A binder for this site on phosphatidylethanolamine-binding protein has to deal with a surface made mostly of loops, where nonpolar side chains lie among charged ones. Covering nonpolar groups is generally favorable, but taking water away from a charge or a backbone amide is costly unless a new partner is supplied. The problem is to do the first without paying too much for the second.

Target sequence: MEPIIVKSMSFDEGEPIPVDYTCDGMDISPEIVWDNVPEETKSFVLIMEDPDAPMGVFTHWVVYDIPSSLRLLPENFPKVPQIDGIKQGINDFGRIGYGGPCPPRGSTHRYVFNVYAISVVSLELPTGATKKIVEERMEGKILSKGKLTGIYGR

Starting binder sequence: MVIFNMLKIPISKKDVAKEVEKLLKEFEGNARIFKGSDFTVYFFKTPEQVAFVHVDLSDDDPEYVNVTVFEISKKGGVIYKIFKRYKR

A model of the two together, with the target as the first chain:
């Protein structure tokens, strides 16, 4: 099974995430684009997380029920529970939508944007689901996965 | 917070070019193109706003493609303008 190719026009794999997408700037989401998806894909999930956070993996962004016809989420995606059927969950800041990198001063962390191709049109979850609940509902429905990793340090 | 339902509207491949040209003029030619295996994204950015035109090429229709337009102001709270309609 070939992985989904995940990219941004704002940073390359392994490179710094620009400041405007972080707590030190505008704290808005970057544009994320993906390709190489299975033909039978019915929806996507995007989960952004920091595996290097001191208290365990920190969830920055949870997006689900993304239509199979889309290959991007635009820059500055609205921080709302739902738009056009696209649902957002609660991140580990306790907020709906995107929360940018904000590592402890003097540290540099990885920020991983995971994109999953899903075999059903909807996970049938309400808005505001946690990463854990979304991951549980995805079990047995994941057709393919890809990721893009950026870094940020302060 | 603005929440609304968006419609995907099939448009002709020629009309996609017209919409992209209109956005190029609005954004003074500041555009980037990402060509994927079954889609194309036109990314327009100024200091004040961002527009994305996503063209879905995964469908076999010889004349029409589905287009989604995102238009987002960096000032925040700004109108989310989305679609060009086509006759089939």
């Amino acid at each position: 099974m070939e992985p989904i190719i995940v990219k941004s026009m704002s940073f390359d794999e392994g490179e710094p995430i620009p400041v405007d997408y972080t707590c030190d700037g505008m704290d808005i989401s970057p544009e994320i684009v993906w390709d190489n998806v299975p033909e039978e894909t019915k929806s996507f999930v995007l989960i952004m997380e920091d595996p290097d956070a001191p208290m365990g993996v920190f969830t920055h962004w949870v997006v689900y029920d993304i239509p199979s016809s889309l290959r991007l989420l635009p820059e500055n995606f609205p921080k709302v529970p739902q738009i056009d059927g696209i649902k957002q969950g609660i991140n580990d800041f306790g907020r709906i939508g995107y929360g940018g990198p904000c590592p402890p001063r003097g540290s540099t962390h990885r920020y991983v944007f995971n994109v999953y191709a899903i075999s059903v049109v909807s996970l049938e979850l309400p808005t505001g689901a946690t990463k854990k609940i979304v991951e549980e509902r995805m079990e047995g429905k994941i057709l393919s996965k890809g990721k893009l990793t950026g870094i940020y340090g302060r | 917070m603005v929440i609304f339902n968006m419609l995907k509207i099939p448009i002709s491949k020629k009309d996609v070019a017209k919409e992209v040209e209109k956005l190029l003029k609005e954004f003074e030619g500041n555009a980037r193109i990402f060509k994927g295996s079954d889609f194309t994204v036109y990314f327009f950015k100024t200091p004040e706003q961002v527009a994305f035109v996503h063209v879905d090429l995964s469908d076999d229709d010889p004349e029409y493609v589905n287009v989604t337009v995102f238009e987002i102001s960096k000032k925040g709270g700004v109108i989310y303008k989305i679609f060009k309609r086509y006759k089939r």

The starting design was an 88-residue minibinder that faced the target mainly with five strands. Nothing was measured at the bench: all structures and outcomes came from computational prediction. Each variant was made from, and compared with, the best design up to that point, called the template.

The variant S37R/H54I was predicted to weaken binding. In the template, the binder's loop residue S37 made hydrogen bonds to target D35, while H54 on strand 4 lay against target L70, R71 and L72 and hydrogen-bonded to the R71 backbone. The variant could not be placed reliably, so its contacts were unknown. An isoleucine side chain cannot form hydrogen bonds and arginine is much larger than serine, so either substitution may have contributed.

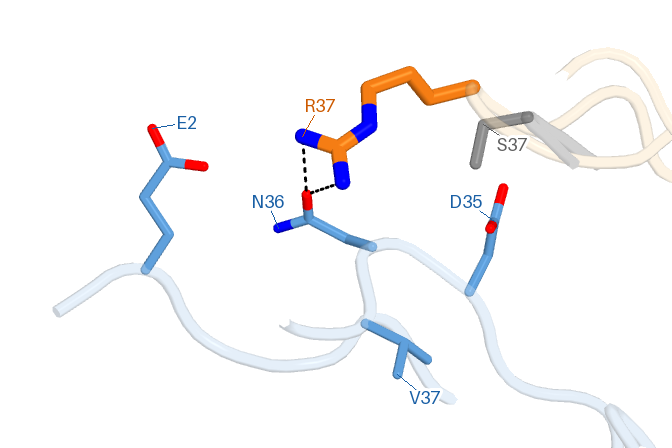
S37R beside target D35, N36 and V37, with the old side chain in gray, the new one in orange and target residues in blue. These views use one predicted model apiece and draw its polar contacts as dashes; the text follows the consensus of the predictions, so the two can differ.

F4D/F39E was computed to be unfavorable. Binder F4, on strand 1, had touched target I83, and F39, on strand 3, had rested against target V33, W34, D35 and R71. No dependable arrangement emerged with two acids in their place. Carboxylates are costly to bury, and the one at position 39 might also have been repelled by target D35.

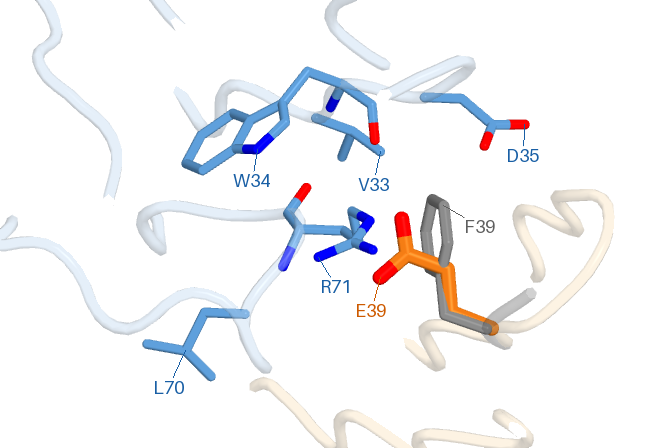
F39E laid onto the template's pose, among target V33, W34, D35 and R71.

With R32K/F43L, the binder was predicted to bind far more tightly, and this variant became the template. R32 on strand 2 and F43 on strand 3 had both leaned on target M9. Afterward L43 kept that contact, K32 had no consistent partner, and binder F4 additionally reached target P78. Replacing a rigid ring may have let the strands settle better around the methionine, but the credit could not be divided between the two substitutions.

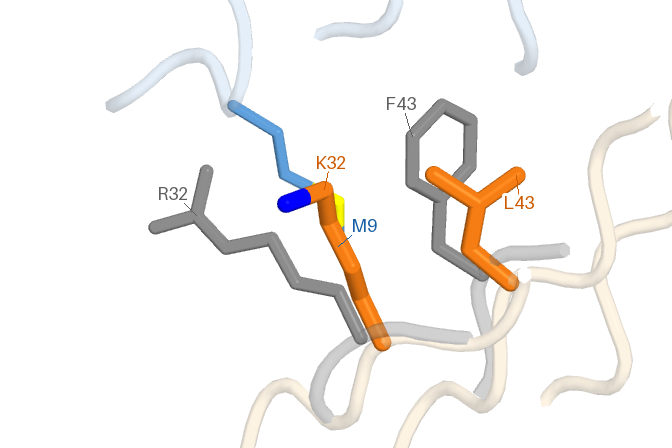
F43L and R32K around target M9.

F52Y/H54N, both on strand 4, was predicted to weaken binding greatly. F52 had spanned target E31, L72, P74 and E75, and tyrosine kept all but E75. N54 retained the histidine's hydrogen bond to the target R71 backbone and added one to the S69 backbone. However, the binder shifted, separating its F4 from target P78 and I83 and breaking the salt bridge from its K45 to target E75. An extra hydrogen bond apparently could not make up for those losses.

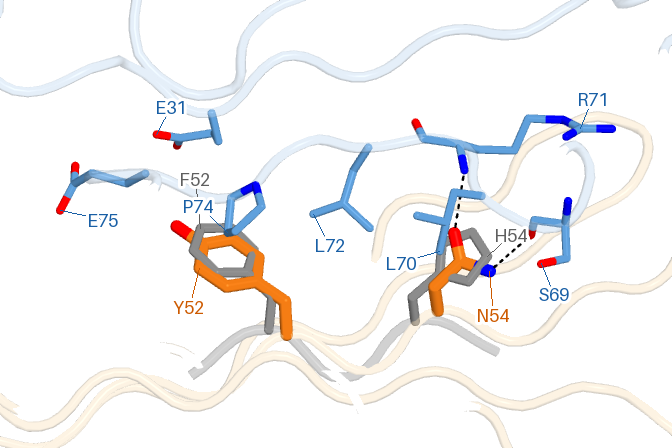
F52Y and H54N with target E31, S69, R71, L72, P74 and E75.

The pair F4V/F70L was computed to be strongly unfavorable. In the template, F4 covered target P78 and I83, and F70 on strand 5 covered target L70, L72 and P74. The variant's position on the target was uncertain. Since both replacements were still nonpolar, hydrophobicity alone seemed insufficient, and at least one position probably needed the reach or flat face of a ring.

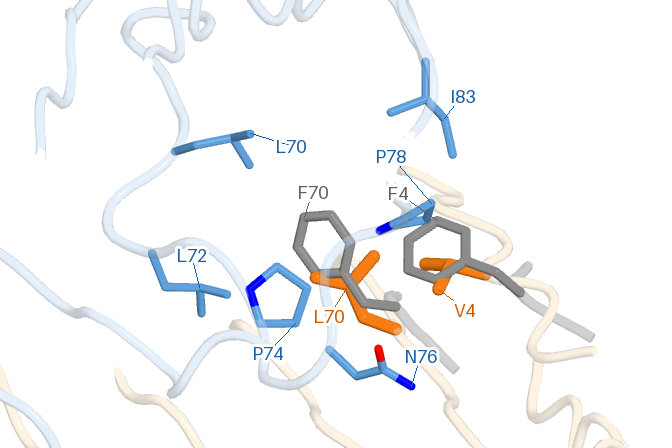
F4V and F70L facing target L70, L72, P74, P78 and I83.

A binder carrying F34Y/H54L was predicted to bind more weakly. On strand 2, Y34 stayed against target M9 and V33 but left K7. L54 touched target L70 and R71 without the histidine's hydrogen bond to the backbone. Contacts elsewhere were reshuffled, and the losses included the salt bridge between binder D38 and target R71. Covering a backbone group while removing its partner was a plausible cost, although this pair alone could not establish that.

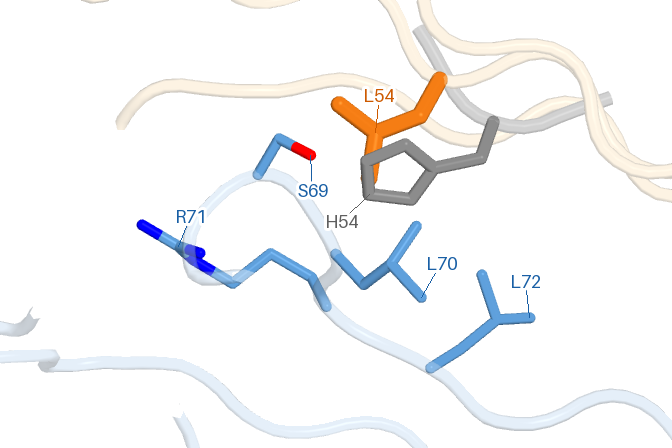
H54L next to target S69, L70, R71 and L72.

H54W/F70W was predicted to weaken binding by a wide margin. W54 lay on target L70 and R71 but made no hydrogen bond to the backbone, and W70 exchanged target L72 for F77. Binder K32 gained a hydrogen bond to the target M9 backbone, while binder D38 again lost its salt bridge. The larger rings may have been too bulky to preserve the close fit along this loop.

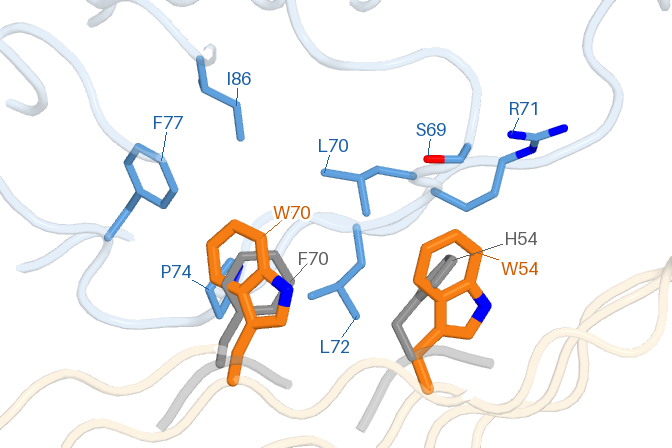
H54W and F70W with target L70, R71, L72, P74 and F77.

For M6V/F39D, the computed effect was very unfavorable. M6 on strand 1 had reached target I83 and D84, and F39 had covered target V33, D35 and R71. The prediction offered no trustworthy placement of the variant. This was another poor result with an acid at position 39, consistent with a need for nonpolar cover there, though shortening residue 6 could also have mattered.

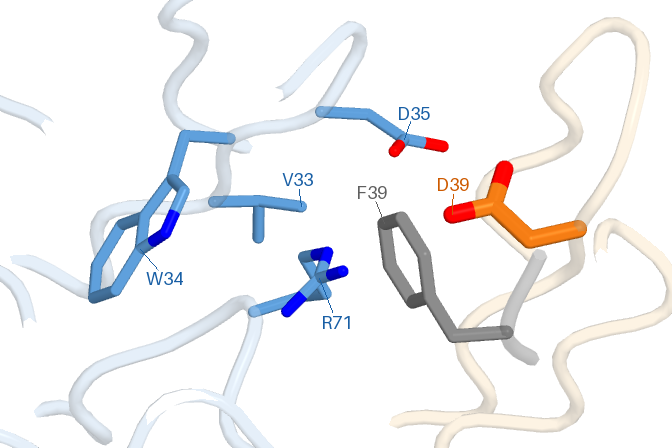
F39D near target V33, W34, D35 and R71.

The S37I/D56N variant was predicted to bind much more weakly. I37 kept the backbone hydrogen bond to target D35 and pressed against D35 and N36, but the serine's other hydrogen bond was gone. On strand 4, N56 hydrogen-bonded to the backbone of target S69, a residue the aspartate had simply touched. Binder M6 also lost target I83. The missing hydroxyl, a natural partner for a carboxylate, was one possible cause.

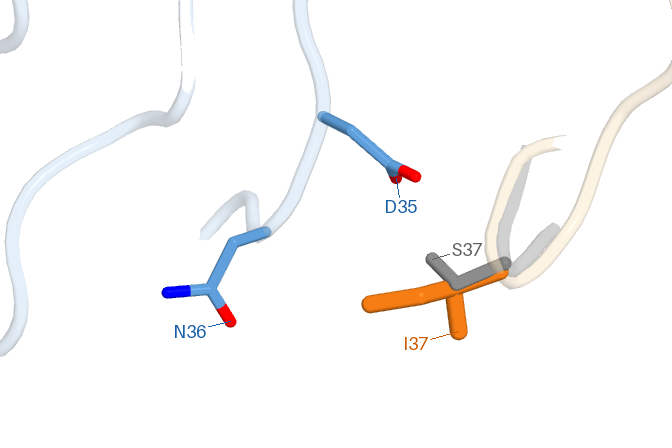
S37I alongside target D35 and N36.

V41A/T68K was computed to be highly unfavorable. V41 on strand 3 had only grazed target L72, and alanine grazed both L72 and M9. On strand 5, K68 kept the threonine's contact with target L70 and added a hydrogen bond to target S69, which binder D56 no longer touched. These modest changes did not explain so large an effect, although holding a charge against a leucine may have been costly.

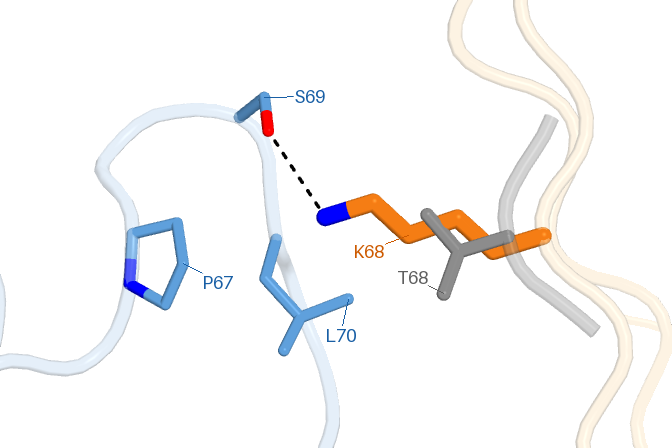
T68K with target P67, S69 and L70.

Together, F70Y/I72S on strand 5 were predicted to weaken binding sharply. Y70 held on to target P74 but lost target L70 and L72, and S72 gave up the isoleucine's contact with target N76. Tyrosine differs from phenylalanine only by a hydroxyl, but that group needs room and a polar partner, which a patch of leucines may not have offered.

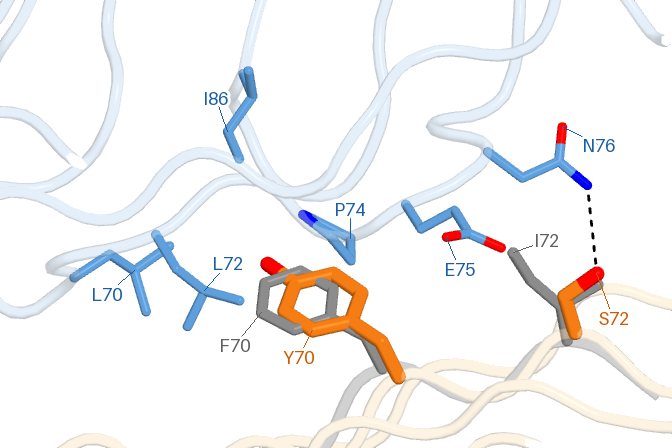
F70Y and I72S opposite target L70, L72, P74 and N76.

L43A/D56T gave a binder predicted to bind far more weakly. A43 still touched target M9, while T56 kept only a marginal contact with target S69. Elsewhere, binder T68 and F70 both came off target L70, and binder M6 moved from target I83 to P67 and L70. Alanine may have been too small to support the same packing, but its effect was not separated from that of D56T.

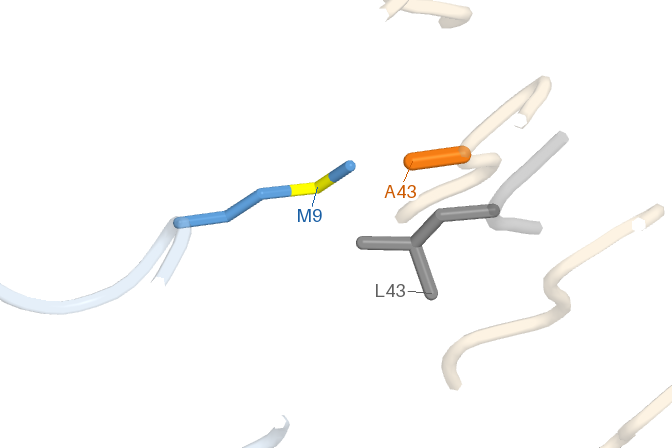
L43A beside target M9.

F4N/F52V was computed to be markedly unfavorable. N4 made no lasting contact where phenylalanine had covered target P78 and I83. V52 reached only target L72, abandoning E31, P74 and E75. The binder moved on the surface, and its M6 lost target I83 and D84 as well. The two rings had probably helped fix the binder's orientation in addition to burying surface.

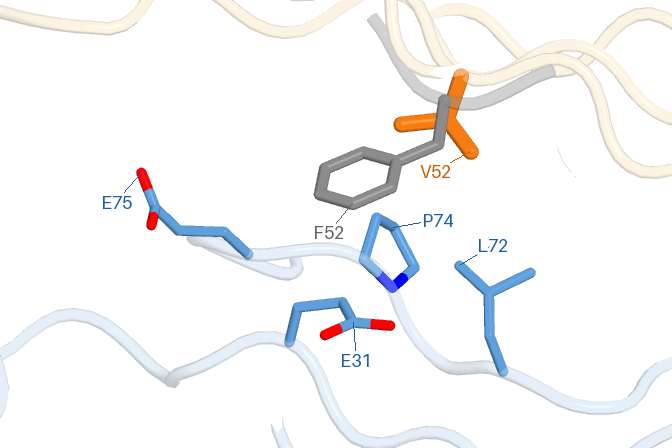
F52V with target E31, L72, P74 and E75.

The combination P10R/F34Y was predicted to strengthen binding and was carried forward in the new template. Position 10, on strand 1, had no regular contact with the target as either proline or arginine. Y34 kept target M9 and V33 and lost K7, so the contacts did not account for the gain. Proline lacks the backbone NH used in strand pairing, and removing it may have helped the binder's own fold. The result also pointed toward H54L as the likelier liability in F34Y/H54L.

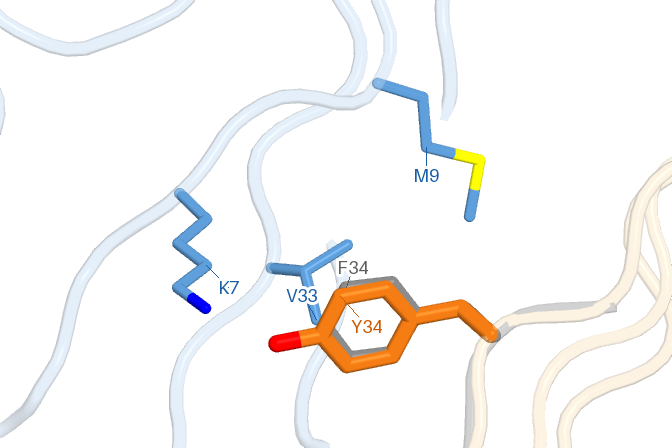
F34Y near target K7, M9 and V33.

D38W/F70H was predicted to weaken binding severely. The binder's loop residue D38 had sat near the like charge of target D35 but formed a salt bridge with target R71, and F70 had covered target L70, L72 and P74. No reliable complex was obtained for the variant. Tryptophan would remove the attraction along with the repulsion, and histidine would put a smaller, polar ring on a nonpolar patch.

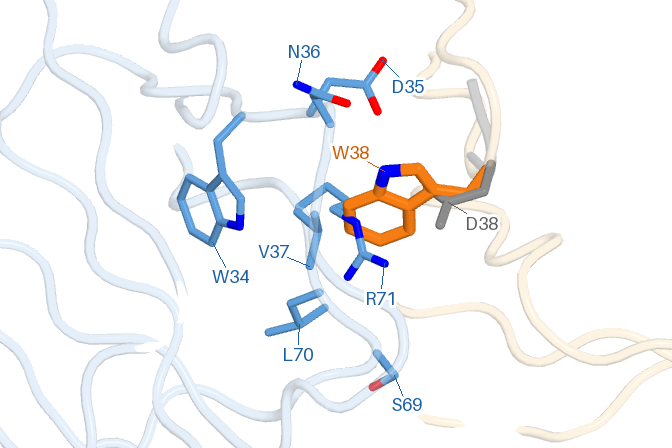
D38W laid onto the template's pose, with target W34, D35, N36, S69 and R71.

With Y34K/D38N, the design was predicted to bind more weakly. K34 still lay against target M9 and V33, but it brought a positive charge close to target K7. Neutral N38 merely brushed target R71, with no salt bridge. Adding a repulsion while removing an attraction was a reasonable explanation.

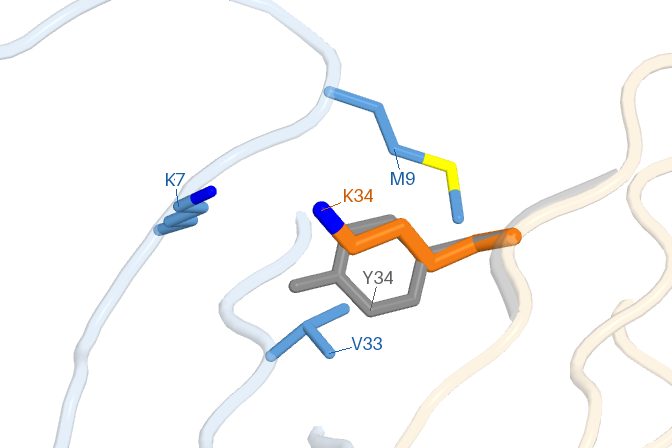
Y34K among target K7, M9 and V33.

L43R/I72S was computed to be favorable, and both substitutions entered the template. R43 remained against target M9, as arginine's long hydrocarbon stem allows, and binder K32 gained a hydrogen bond to the M9 backbone. S72 only skimmed target E75 and N76, where isoleucine had rested on N76. Neither substitution was tested alone, but serine's acceptability here suggested that F70Y had been the main cost in F70Y/I72S.

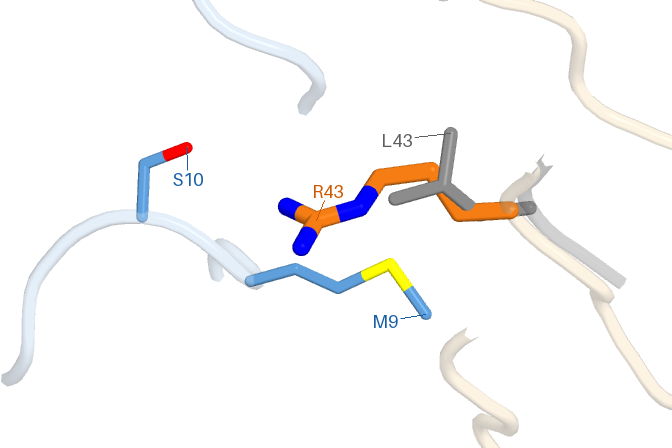
L43R beside target M9 and S10.

That variant was the best design overall and was predicted to bind far more tightly than the start, with a confidently modelled interface. Its net substitutions were P10R/R32K/F34Y/F43R/I72S.

Final binder sequence: MVIFNMLKIRISKKDVAKEVEKLLKEFEGNAKIYKGSDFTVYRFKTPEQVAFVHVDLSDDDPEYVNVTVFESSKKGGVIYKIFKRYKR

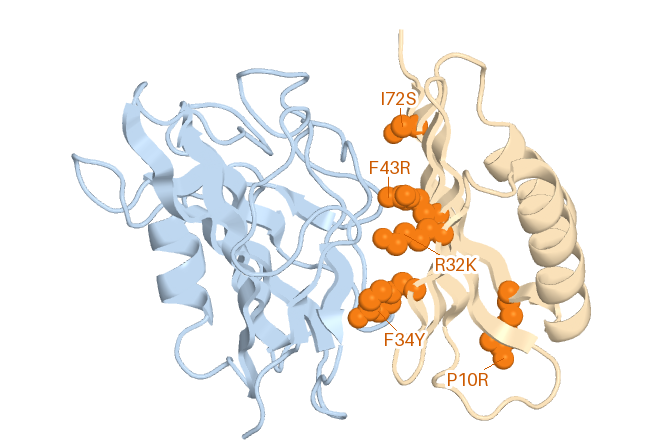
The final complex, with the target in pale blue, the binder in pale orange and the side chains that differ from the start as orange spheres.

Because substitutions always came in pairs, the preferences of single positions remained inferences. The predictions favored four binder phenylalanines as the core of the interface: F4 on target P74, P78 and I83; F39 on target V33, D35 and R71; and F52 and F70 around target L72 and P74. They also favored specific polar partners, with binder H54 bonded to the target R71 backbone, S37 bonded to target D35, and D38 paired with target R71. Binder K45 paired with target E75 but was never varied.

There was more freedom near target M9, where the favored designs had lysine at binder position 32, an aromatic ring at 34, and leucine or arginine at 43. Position 72 could be as small as serine. The predictions argued against acids at binder position 39, a positive charge beside target K7, replacing the polar partners, and shrinking, enlarging or adding polarity to the core rings.